Side-chain replacements in a minibinder against a DUF7478 domain-containing protein

The target is the DUF7478 domain-containing protein from Chondromyces crocatus.

Target sequence: MCYSTCTTATDCVEANAPPLFDADNFACNQGRCENLGCKTTAECTATFGSQNFVCAQVPGSSYRACYETCTTAADCVEANAPPLFDADNFACNQGRCENLGCKTTAECTATFGSQNFVCEQVSGETYRACYQTCKAAADCVAPNAPSLFDADNYACDQGRCVETGCNTTAECTSTLKVQNVVCE

Starting minibinder sequence: QSLKEMVESSNEKIRKRAFKYLYELVIKKGGSEEARKLLKEFYEAIKKSKKDRLKAYKKLIKLI

Predicted structure:
């Protein structure tokens, strides 16, 4: 993976960073930037332009995310939303909209505008993801893809595109346009 | 309506909704540098040209 390097959390961000991406949202842990996610609900409401958000811990993680608020799953749905984001794709869990993933391959293909997707359960989870389909790693990338996302950074695993991460620090620096990053 | 159509929209509110949907898909990556940088790039691209928005979008969907 690409990891930003730091001496302090301010090394993890650019000057005048937006509220969800500023120094308060990072820790410098053993010389590496750790993205903590949102710090406050106000960061979420400012970023998304809506009072119907809360900052909450992602279950099973130290990461905090912005969740849209709800009374029922129907509250999570907007008019003309892509098929992956209709009422059947959400649970309203303790007042928070949680996307459960896809139910059908058709939701994936309609949402992303491509027939080269399949809806599959994530291994060891109840969540279902849209996976890009392939016959070889080259099928997973666009012509002239950035170096971090070219064919050397994918595997075609049982007909599904799987990102394998960076191979070199140069892939990280060139694609992410930063110098203080390493591949490990 | 597809996410790409929302990203291409001339309506800033529709583009902000696309950011919300992309954020929901990408937060599964947690605090990764790739997720952070690409989410920030797309967020800043909302007010830029259609070409800039599509460039940021195409990178971001690689994390999904």
């Amino acid at each position: 993976m690409c990891y930003s390097t730091c001496t302090t959390a301010t090394d993890c961000v650019e000057a005048n960073a937006p509220p969800l991406f500023d120094a308060d949202n990072f820790a410098c842990n053993q010389g590496r930037c750790e993205n903590l996610g949102c710090k406050t609900t106000a960061e979420c409401t400012a970023t998304f332009g809506s009072q119907n958000f809360v900052c909450a811990q992602v279950p099973g993680s130290s990461y905090r995310a912005c969740y849209e608020t709800c009374t029922t799953a129907a509250d999570c749905v907007e008019a003309n939303a892509p098929p992956l984001f209709d009422a059947d794709n959400f649970a309203c869990n303790q007042g928070r909209c949680e996307n459960l993933g896809c139910k059908t391959t058709a939701e994936c293909t309609a949402t992303f505008g491509s027939q080269n997707f399949v809806c599959e359960q994530v291994s060891g989870e109840t969540y279902r993801a849209c996976y890009q389909t392939c016959k070889a790693a080259a099928d997973c990338v666009a012509p002239n893809a950035p170096s971090l996302f070219d064919a050397d950074n994918y595997a075609c695993d049982q007909g599904r595109c799987v990102e394998t991460g960076c191979n070199t620090t140069a892939e990280c620096t060139s694609t992410l346009k930063v110098q203080n990053v390493v591949c490990e | 309506q597809s996410l790409k159509e929302m990203v291409e929209s001339s309506n800033e509110k529709i583009r902000k909704r696309a950011f919300k949907y992309l954020y929901e898909l990408v937060i599964k990556k947690g605090g990764s540098e790739e997720a952070r940088k690409l989410l920030k790039e797309f967020y800043e691209a909302i007010k830029k040209s259609k070409k800039d928005r599509l460039k940021a979008y195409k990178k971001l969907i690689k994390l999904i």

All structures and binding effects described here are predicted by computation, and none has been measured.

Round 1 makes the replacement Tyr43Ser in the binder's third helix, and the variant is predicted to bind far more weakly than the starting design. The tyrosine ring rests against target Pro18, Phe21 and Thr47. Serine is probably too small and polar to cover this patch, although the variant cannot be placed reliably on the target. Tyr43 stays.

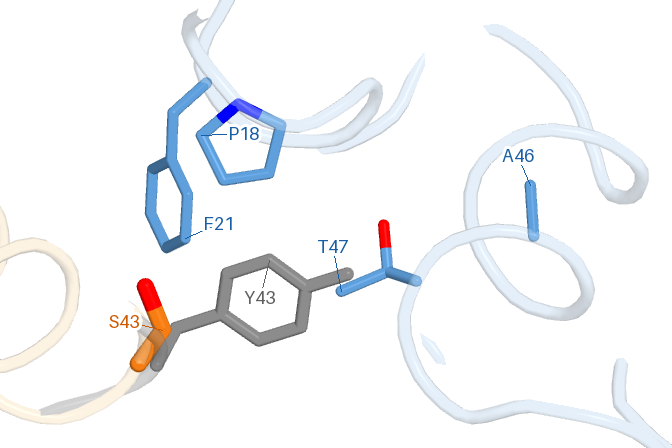
Binder Tyr43Ser, with the old side chain in gray, the new one in orange, and target Pro18, Phe21, Ala46 and Thr47 in blue. In every panel, a dashed line is a polar contact in that particular model; some don't hold up in repeat predictions, and the text doesn't count them.

Round 2 combines Phe19Trp and Glu24Asp in helix 2 with Leu38Phe and Leu39Ile in helix 3. Predicted binding is again far weaker, and the set is discarded. In the starting design, binder Phe19 meets target Thr47 and Phe48, Glu24 lies near target Glu68, Leu38 touches target Phe149 and Leu176, and Leu39 touches target Phe21. The bulkier rings may crowd the interface, but without a dependable model of the complex the cause remains open.

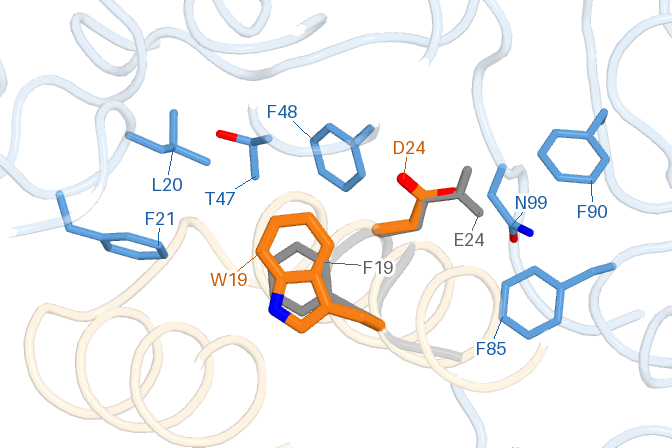
Binder Phe19Trp and Glu24Asp, overlaid on the earlier design's pose, with target Phe21, Thr47, Phe48 and Phe85.

In round 3, Lys37Ile in helix 3 gives a design that is predicted to bind more tightly. Both side chains lie against target Leu176 and Val178, so the likely advantage is that isoleucine covers this nonpolar pair without bringing a charge along. Elsewhere, binder Ile27 reaches target Tyr63, and binder Lys28 gains a hydrogen bond to the backbone of target Asn99. This becomes the best design so far.

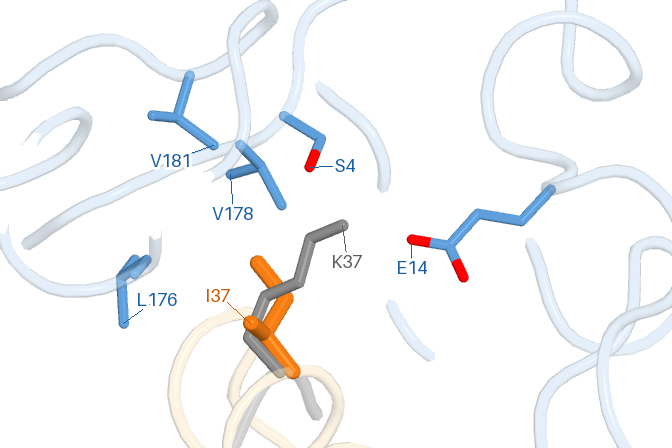
Binder Lys37Ile with target Leu176, Val178 and Val181.

Round 4 introduces Glu24Ile, Glu33Asp and Arg36Trp, which together are predicted to tighten binding. Binder Glu24 sits close to the similarly negative target Glu68, whereas isoleucine removes that pairing and contacts target Phe85, Phe90 and Asn99. In helix 3, Trp36 keeps the arginine's contacts with target Phe26 and Asn35 and adds target Leu20 and Phe21, while Asp33 hydrogen bonds to the backbone of target Ser4. Less repulsion and broader nonpolar contact are both plausible causes, and their shares cannot be separated. All three replacements are carried forward.

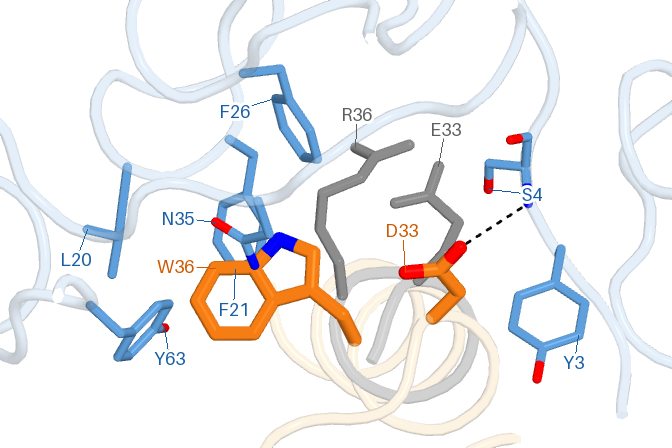
Binder Arg36Trp and Glu33Asp with target Tyr3, Ser4, Leu20, Phe21, Phe26 and Asn35.

With Arg17Asn, Glu34Leu, Trp36Met and Lys59Tyr, the round 5 variant is predicted to bind far more weakly than the best design so far. It loses the salt bridge from binder Arg17 to target Glu78, along with the hydrogen bonds from binder Glu34 and Lys59 to the target backbone at Cys2 and Thr175. Methionine also covers less of the target than tryptophan does. Binder Leu34 finds target Leu148, Phe149 and Leu176, but this apparently cannot offset the losses, and none of the replacements is kept.

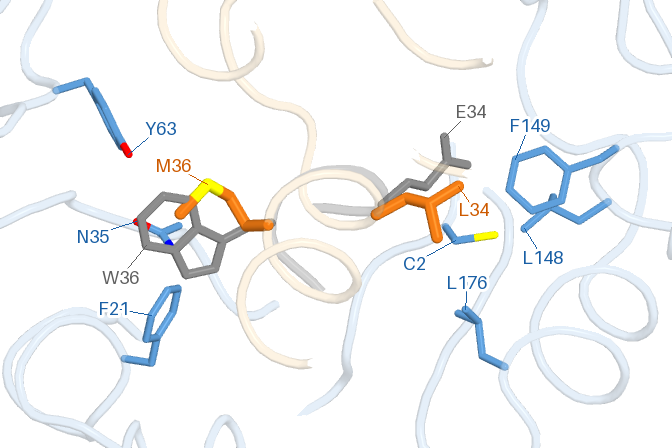
Binder Glu34Leu and Trp36Met with target Cys2, Phe21, Asn35, Leu148, Phe149 and Leu176.

Round 6 tests Lys29Arg in helix 2, and predicted binding is essentially unchanged. The lysine has no persistent partner, and arginine only grazes target Tyr127, Ala129 and Tyr131, presumably too lightly to matter. The replacement is not adopted.

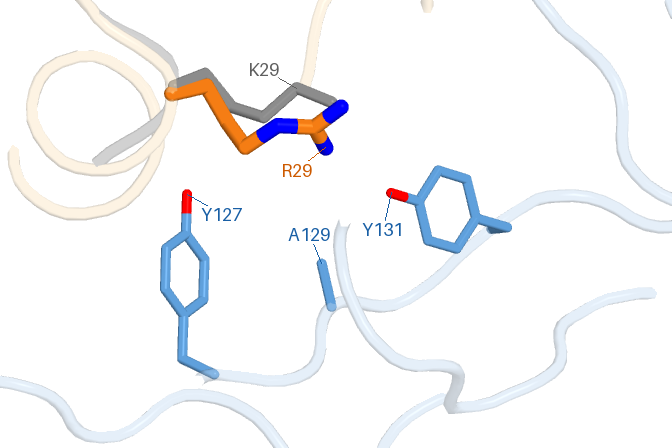
Binder Lys29Arg with target Tyr127, Ala129 and Tyr131.

Ile61Val, in helix 4, follows in round 7 and is predicted to bind about as tightly as the best design so far. Valine settles against target Phe112, which isoleucine only brushes, but the exchange of similar branched side chains brings no evident benefit. The round 4 design stands.

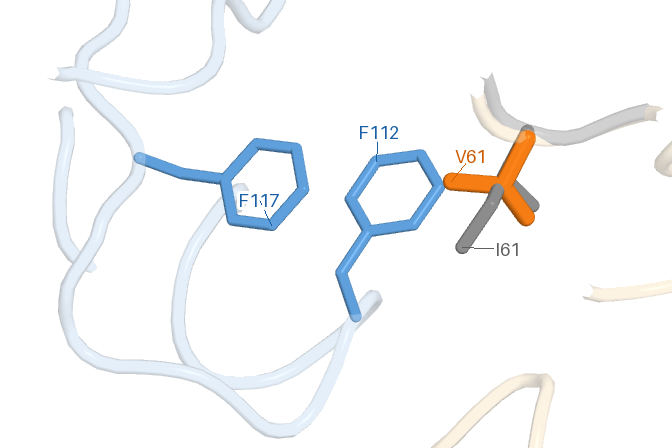
Binder Ile61Val with target Phe112 and Phe117.

Round 8 brings together Phe19Leu, Ile24Phe, Lys28Ser and Ile37Glu, and the result is predicted to bind more weakly. Binder Leu19 retains only target Phe48, and Phe24 lies against target Glu68 instead of Phe85, Phe90 and Asn99. Binder Ser28 lacks the lysine's hydrogen bonds, while Glu37 makes only marginal contact with target Leu176 and Val178. That last change fits a preference for a nonpolar residue at position 37, although any of the four could contribute. The set is dropped.

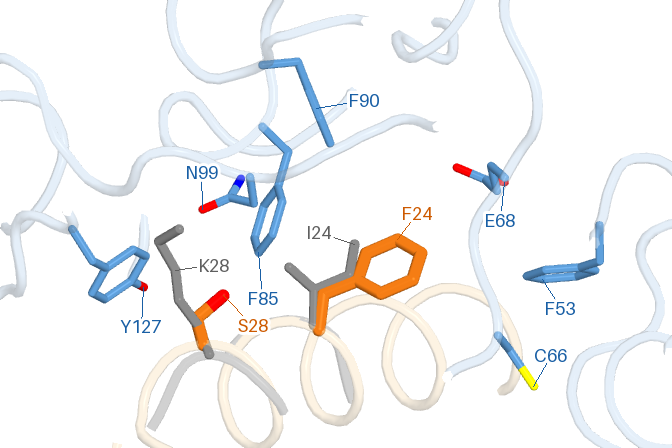
Binder Ile24Phe and Lys28Ser with target Glu68, Phe85, Phe90, Asn99 and Tyr127.

Round 9 applies Lys28Leu, Lys29Arg, Gly31Val and Ile61Arg. This variant is predicted to bind more tightly and becomes the best design so far. Binder Leu28 gives up the hydrogen bond to target Asn99 but keeps its packing and backbone hydrogen bond with target Tyr127. Arg29 now rests on target Tyr127 and Ala129, Val31 gives the loop after helix 2 a side chain against target Tyr63, and Arg61 lies on target Phe112. Fuller coverage of these aromatic rings may explain the gain. Since Lys29Arg alone is neutral in round 6, the gain probably requires at least one of the other replacements.

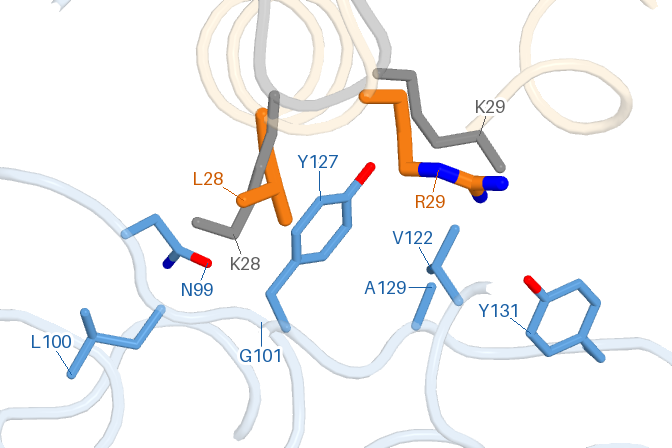
Binder Lys28Leu and Lys29Arg with target Asn99, Tyr127, Ala129 and Tyr131.

In round 10, Lys16Arg leaves predicted binding about where it is. Neither side chain at this helix 2 position makes lasting contact with the target, and the positive charge is conserved. Lys16 remains.

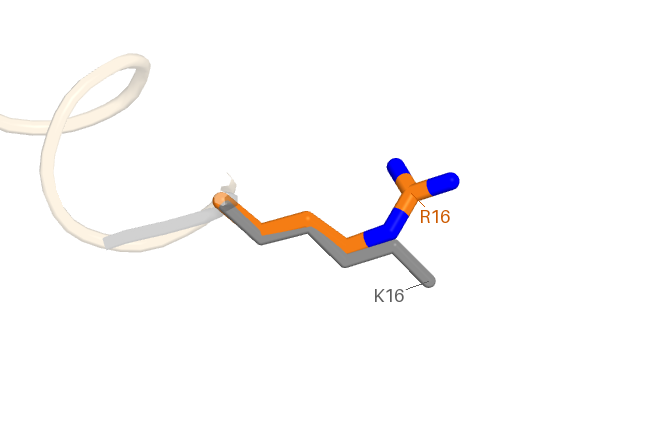
Binder Lys16Arg, with no target residue near enough to be drawn.

Round 11 alters helix 3 with Asp33Ala, Ile37Leu, Leu38Tyr and Tyr43Phe, and weaker binding is predicted. Alanine cannot make the aspartate's hydrogen bond to the backbone of target Ser4. Binder position 37 loses target Val178, position 38 loses target Leu176, and the unchanged Glu34 loses its bond to target Cys2. Binder Phe43 preserves the ring contacts with target Pro18 and Phe21, so the cost more likely arises earlier in the helix. The variant is set aside.

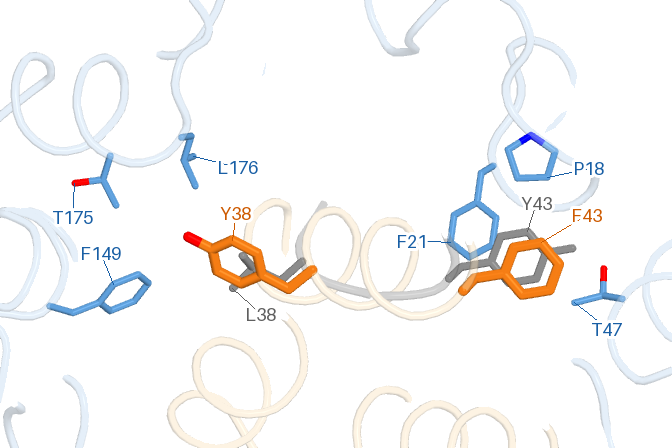
Binder Tyr43Phe and Leu38Tyr with target Pro18, Phe21, Thr47, Phe149 and Leu176.

The round 12 variant carries Gln1Val, Tyr21Leu, Ile27Val and Glu34Phe, and it is predicted to bind far more weakly. Binder position 1 stays peripheral. Leu21 still touches target Pro82 and Phe85 but has no hydroxyl to bond with target Glu78, and the shorter Val27 no longer reaches target Tyr63. Binder Phe34 trades the hydrogen bond to target Cys2 for contact with target Leu148, Phe149 and Leu176, and binder Lys59 loses its bond to target Thr175. The resemblance to round 5 suggests that these polar links matter, though neither round isolates one. Nothing is carried forward.

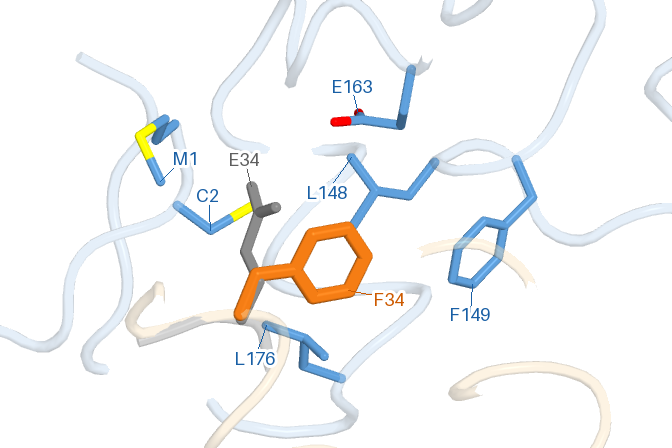
Binder Glu34Phe with target Cys2, Leu148, Phe149, Glu163 and Leu176.

Round 13 makes Ile37Leu alone, with no appreciable change in predicted binding. Leucine covers target Leu176 and Val178 as isoleucine does, so either aliphatic residue seems adequate, and this replacement by itself does not account for round 11. Ile37 is retained.

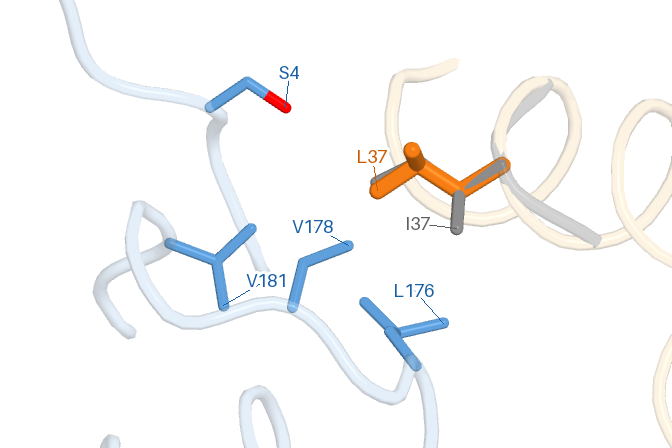
Binder Ile37Leu with target Ser4, Leu176, Val178 and Val181.

Leu3Trp, Ser32Gly, Lys59Val and Arg61Lys make up round 14, whose design is predicted to bind more weakly. In helix 1, Trp3 keeps the backbone hydrogen bond with target Thr111 and adds packing against target Phe85, Thr111 and Phe112. In helix 4, however, Val59 loses target Pro146 and the bond to target Thr175, Lys61 fails to hold target Phe112, and the unchanged Lys62 loses its bond to target Gln132. These losses may outweigh the tryptophan's added contacts, and the round 9 design stays in place.

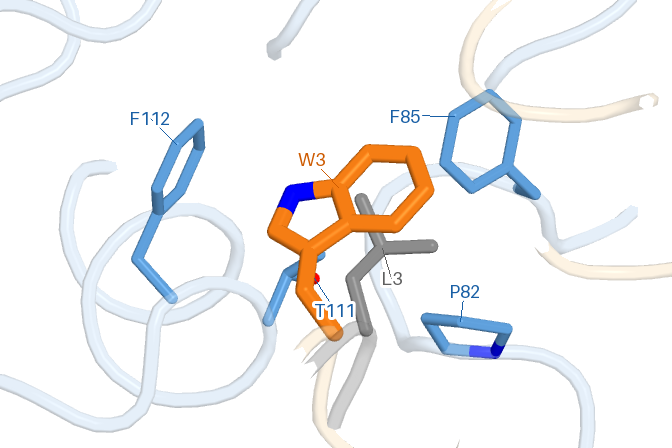
Binder Leu3Trp with target Pro82, Phe85, Thr111 and Phe112.

Round 15 tests Arg29Gln, which is predicted to bind about equally well. The arginine's packing on target Tyr127 and Ala129 fades to a light touch, suggesting, as in round 6, that this position contributes little. Arg29 is kept.

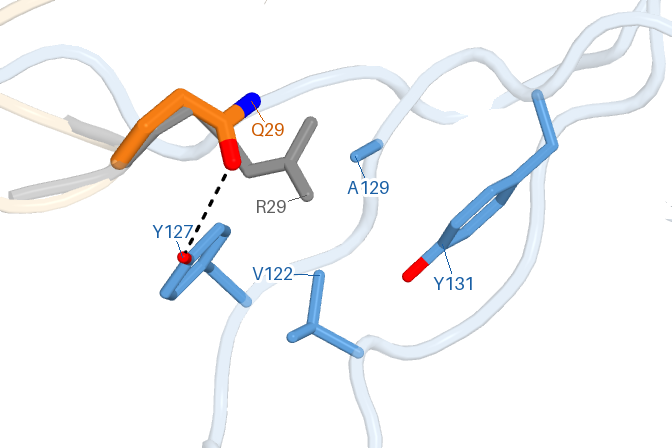
Binder Arg29Gln with target Val122, Tyr127, Ala129 and Tyr131.

In round 16, Phe19Leu on its own has no clear effect on predicted binding. Leucine keeps target Phe48 but releases target Phe21 and Thr47, while binder Tyr43 picks up the latter, perhaps in compensation. The decline in round 8 therefore more likely involves its other replacements, although the surrounding sequence differs. Phe19 stays.

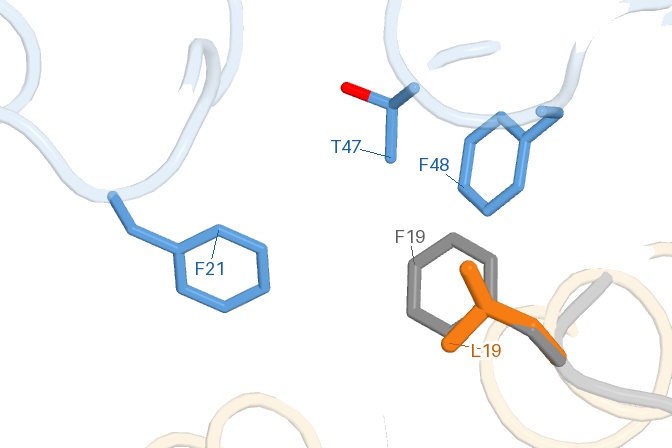
Binder Phe19Leu with target Phe21, Thr47 and Phe48.

Round 17 places Ser10Asp, Ser32Thr and Lys47Val in the binder's loops, and predicted binding is comparable to that of the best design so far. Positions 10 and 47 have no stable target contact before or after. Threonine at position 32 sits more firmly against target Met1 without apparent benefit, and the set is not adopted.

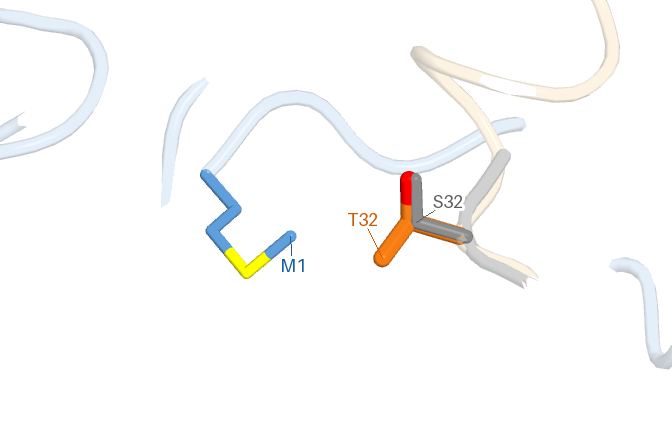
Binder Ser32Thr with target Met1.

The best design overall is that of round 9, which is predicted to bind far more tightly than the starting design. It carries Glu24Ile, Lys28Leu, Lys29Arg, Gly31Val, Glu33Asp, Arg36Trp, Lys37Ile and Ile61Arg.

Final sequence: QSLKEMVESSNEKIRKRAFKYLYILVILRGVSDEAWILLKEFYEAIKKSKKDRLKAYKKLRKLI

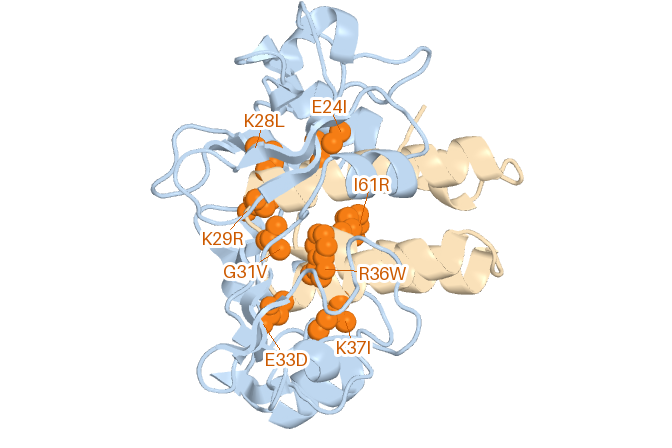
The final complex, with the target in pale blue, the binder in pale orange and the side chains that differ from the start as orange spheres.

The predictions favor a binder whose second and third helices cover the target's nonpolar patches. The clearest evidence, from single replacements, supports isoleucine or leucine at position 37, against target Leu176 and Val178, and an aromatic ring at 43, against target Pro18 and Phe21. Grouped replacements support isoleucine at 24 near target Phe85 and Phe90, tryptophan at 36 near target Leu20 and Phe21, and binder Leu28, Val31 and Arg61 against target Tyr127, Tyr63 and Phe112, respectively.

The favored designs also keep their polar links: binder Arg17 and Tyr21 to target Glu78, and binder Asp33, Glu34 and Lys59 to the target backbone. Binder positions 16 and 29 tolerate the polar alternatives tried, and position 19 accepts leucine. The predictions argue against a small polar residue at 43 and a charge at 37. Less directly, they disfavor an acidic residue at 24 beside target Glu68, larger rings in place of binder Leu38, and giving up hydrogen bonds or salt bridges in exchange for more hydrophobic contact.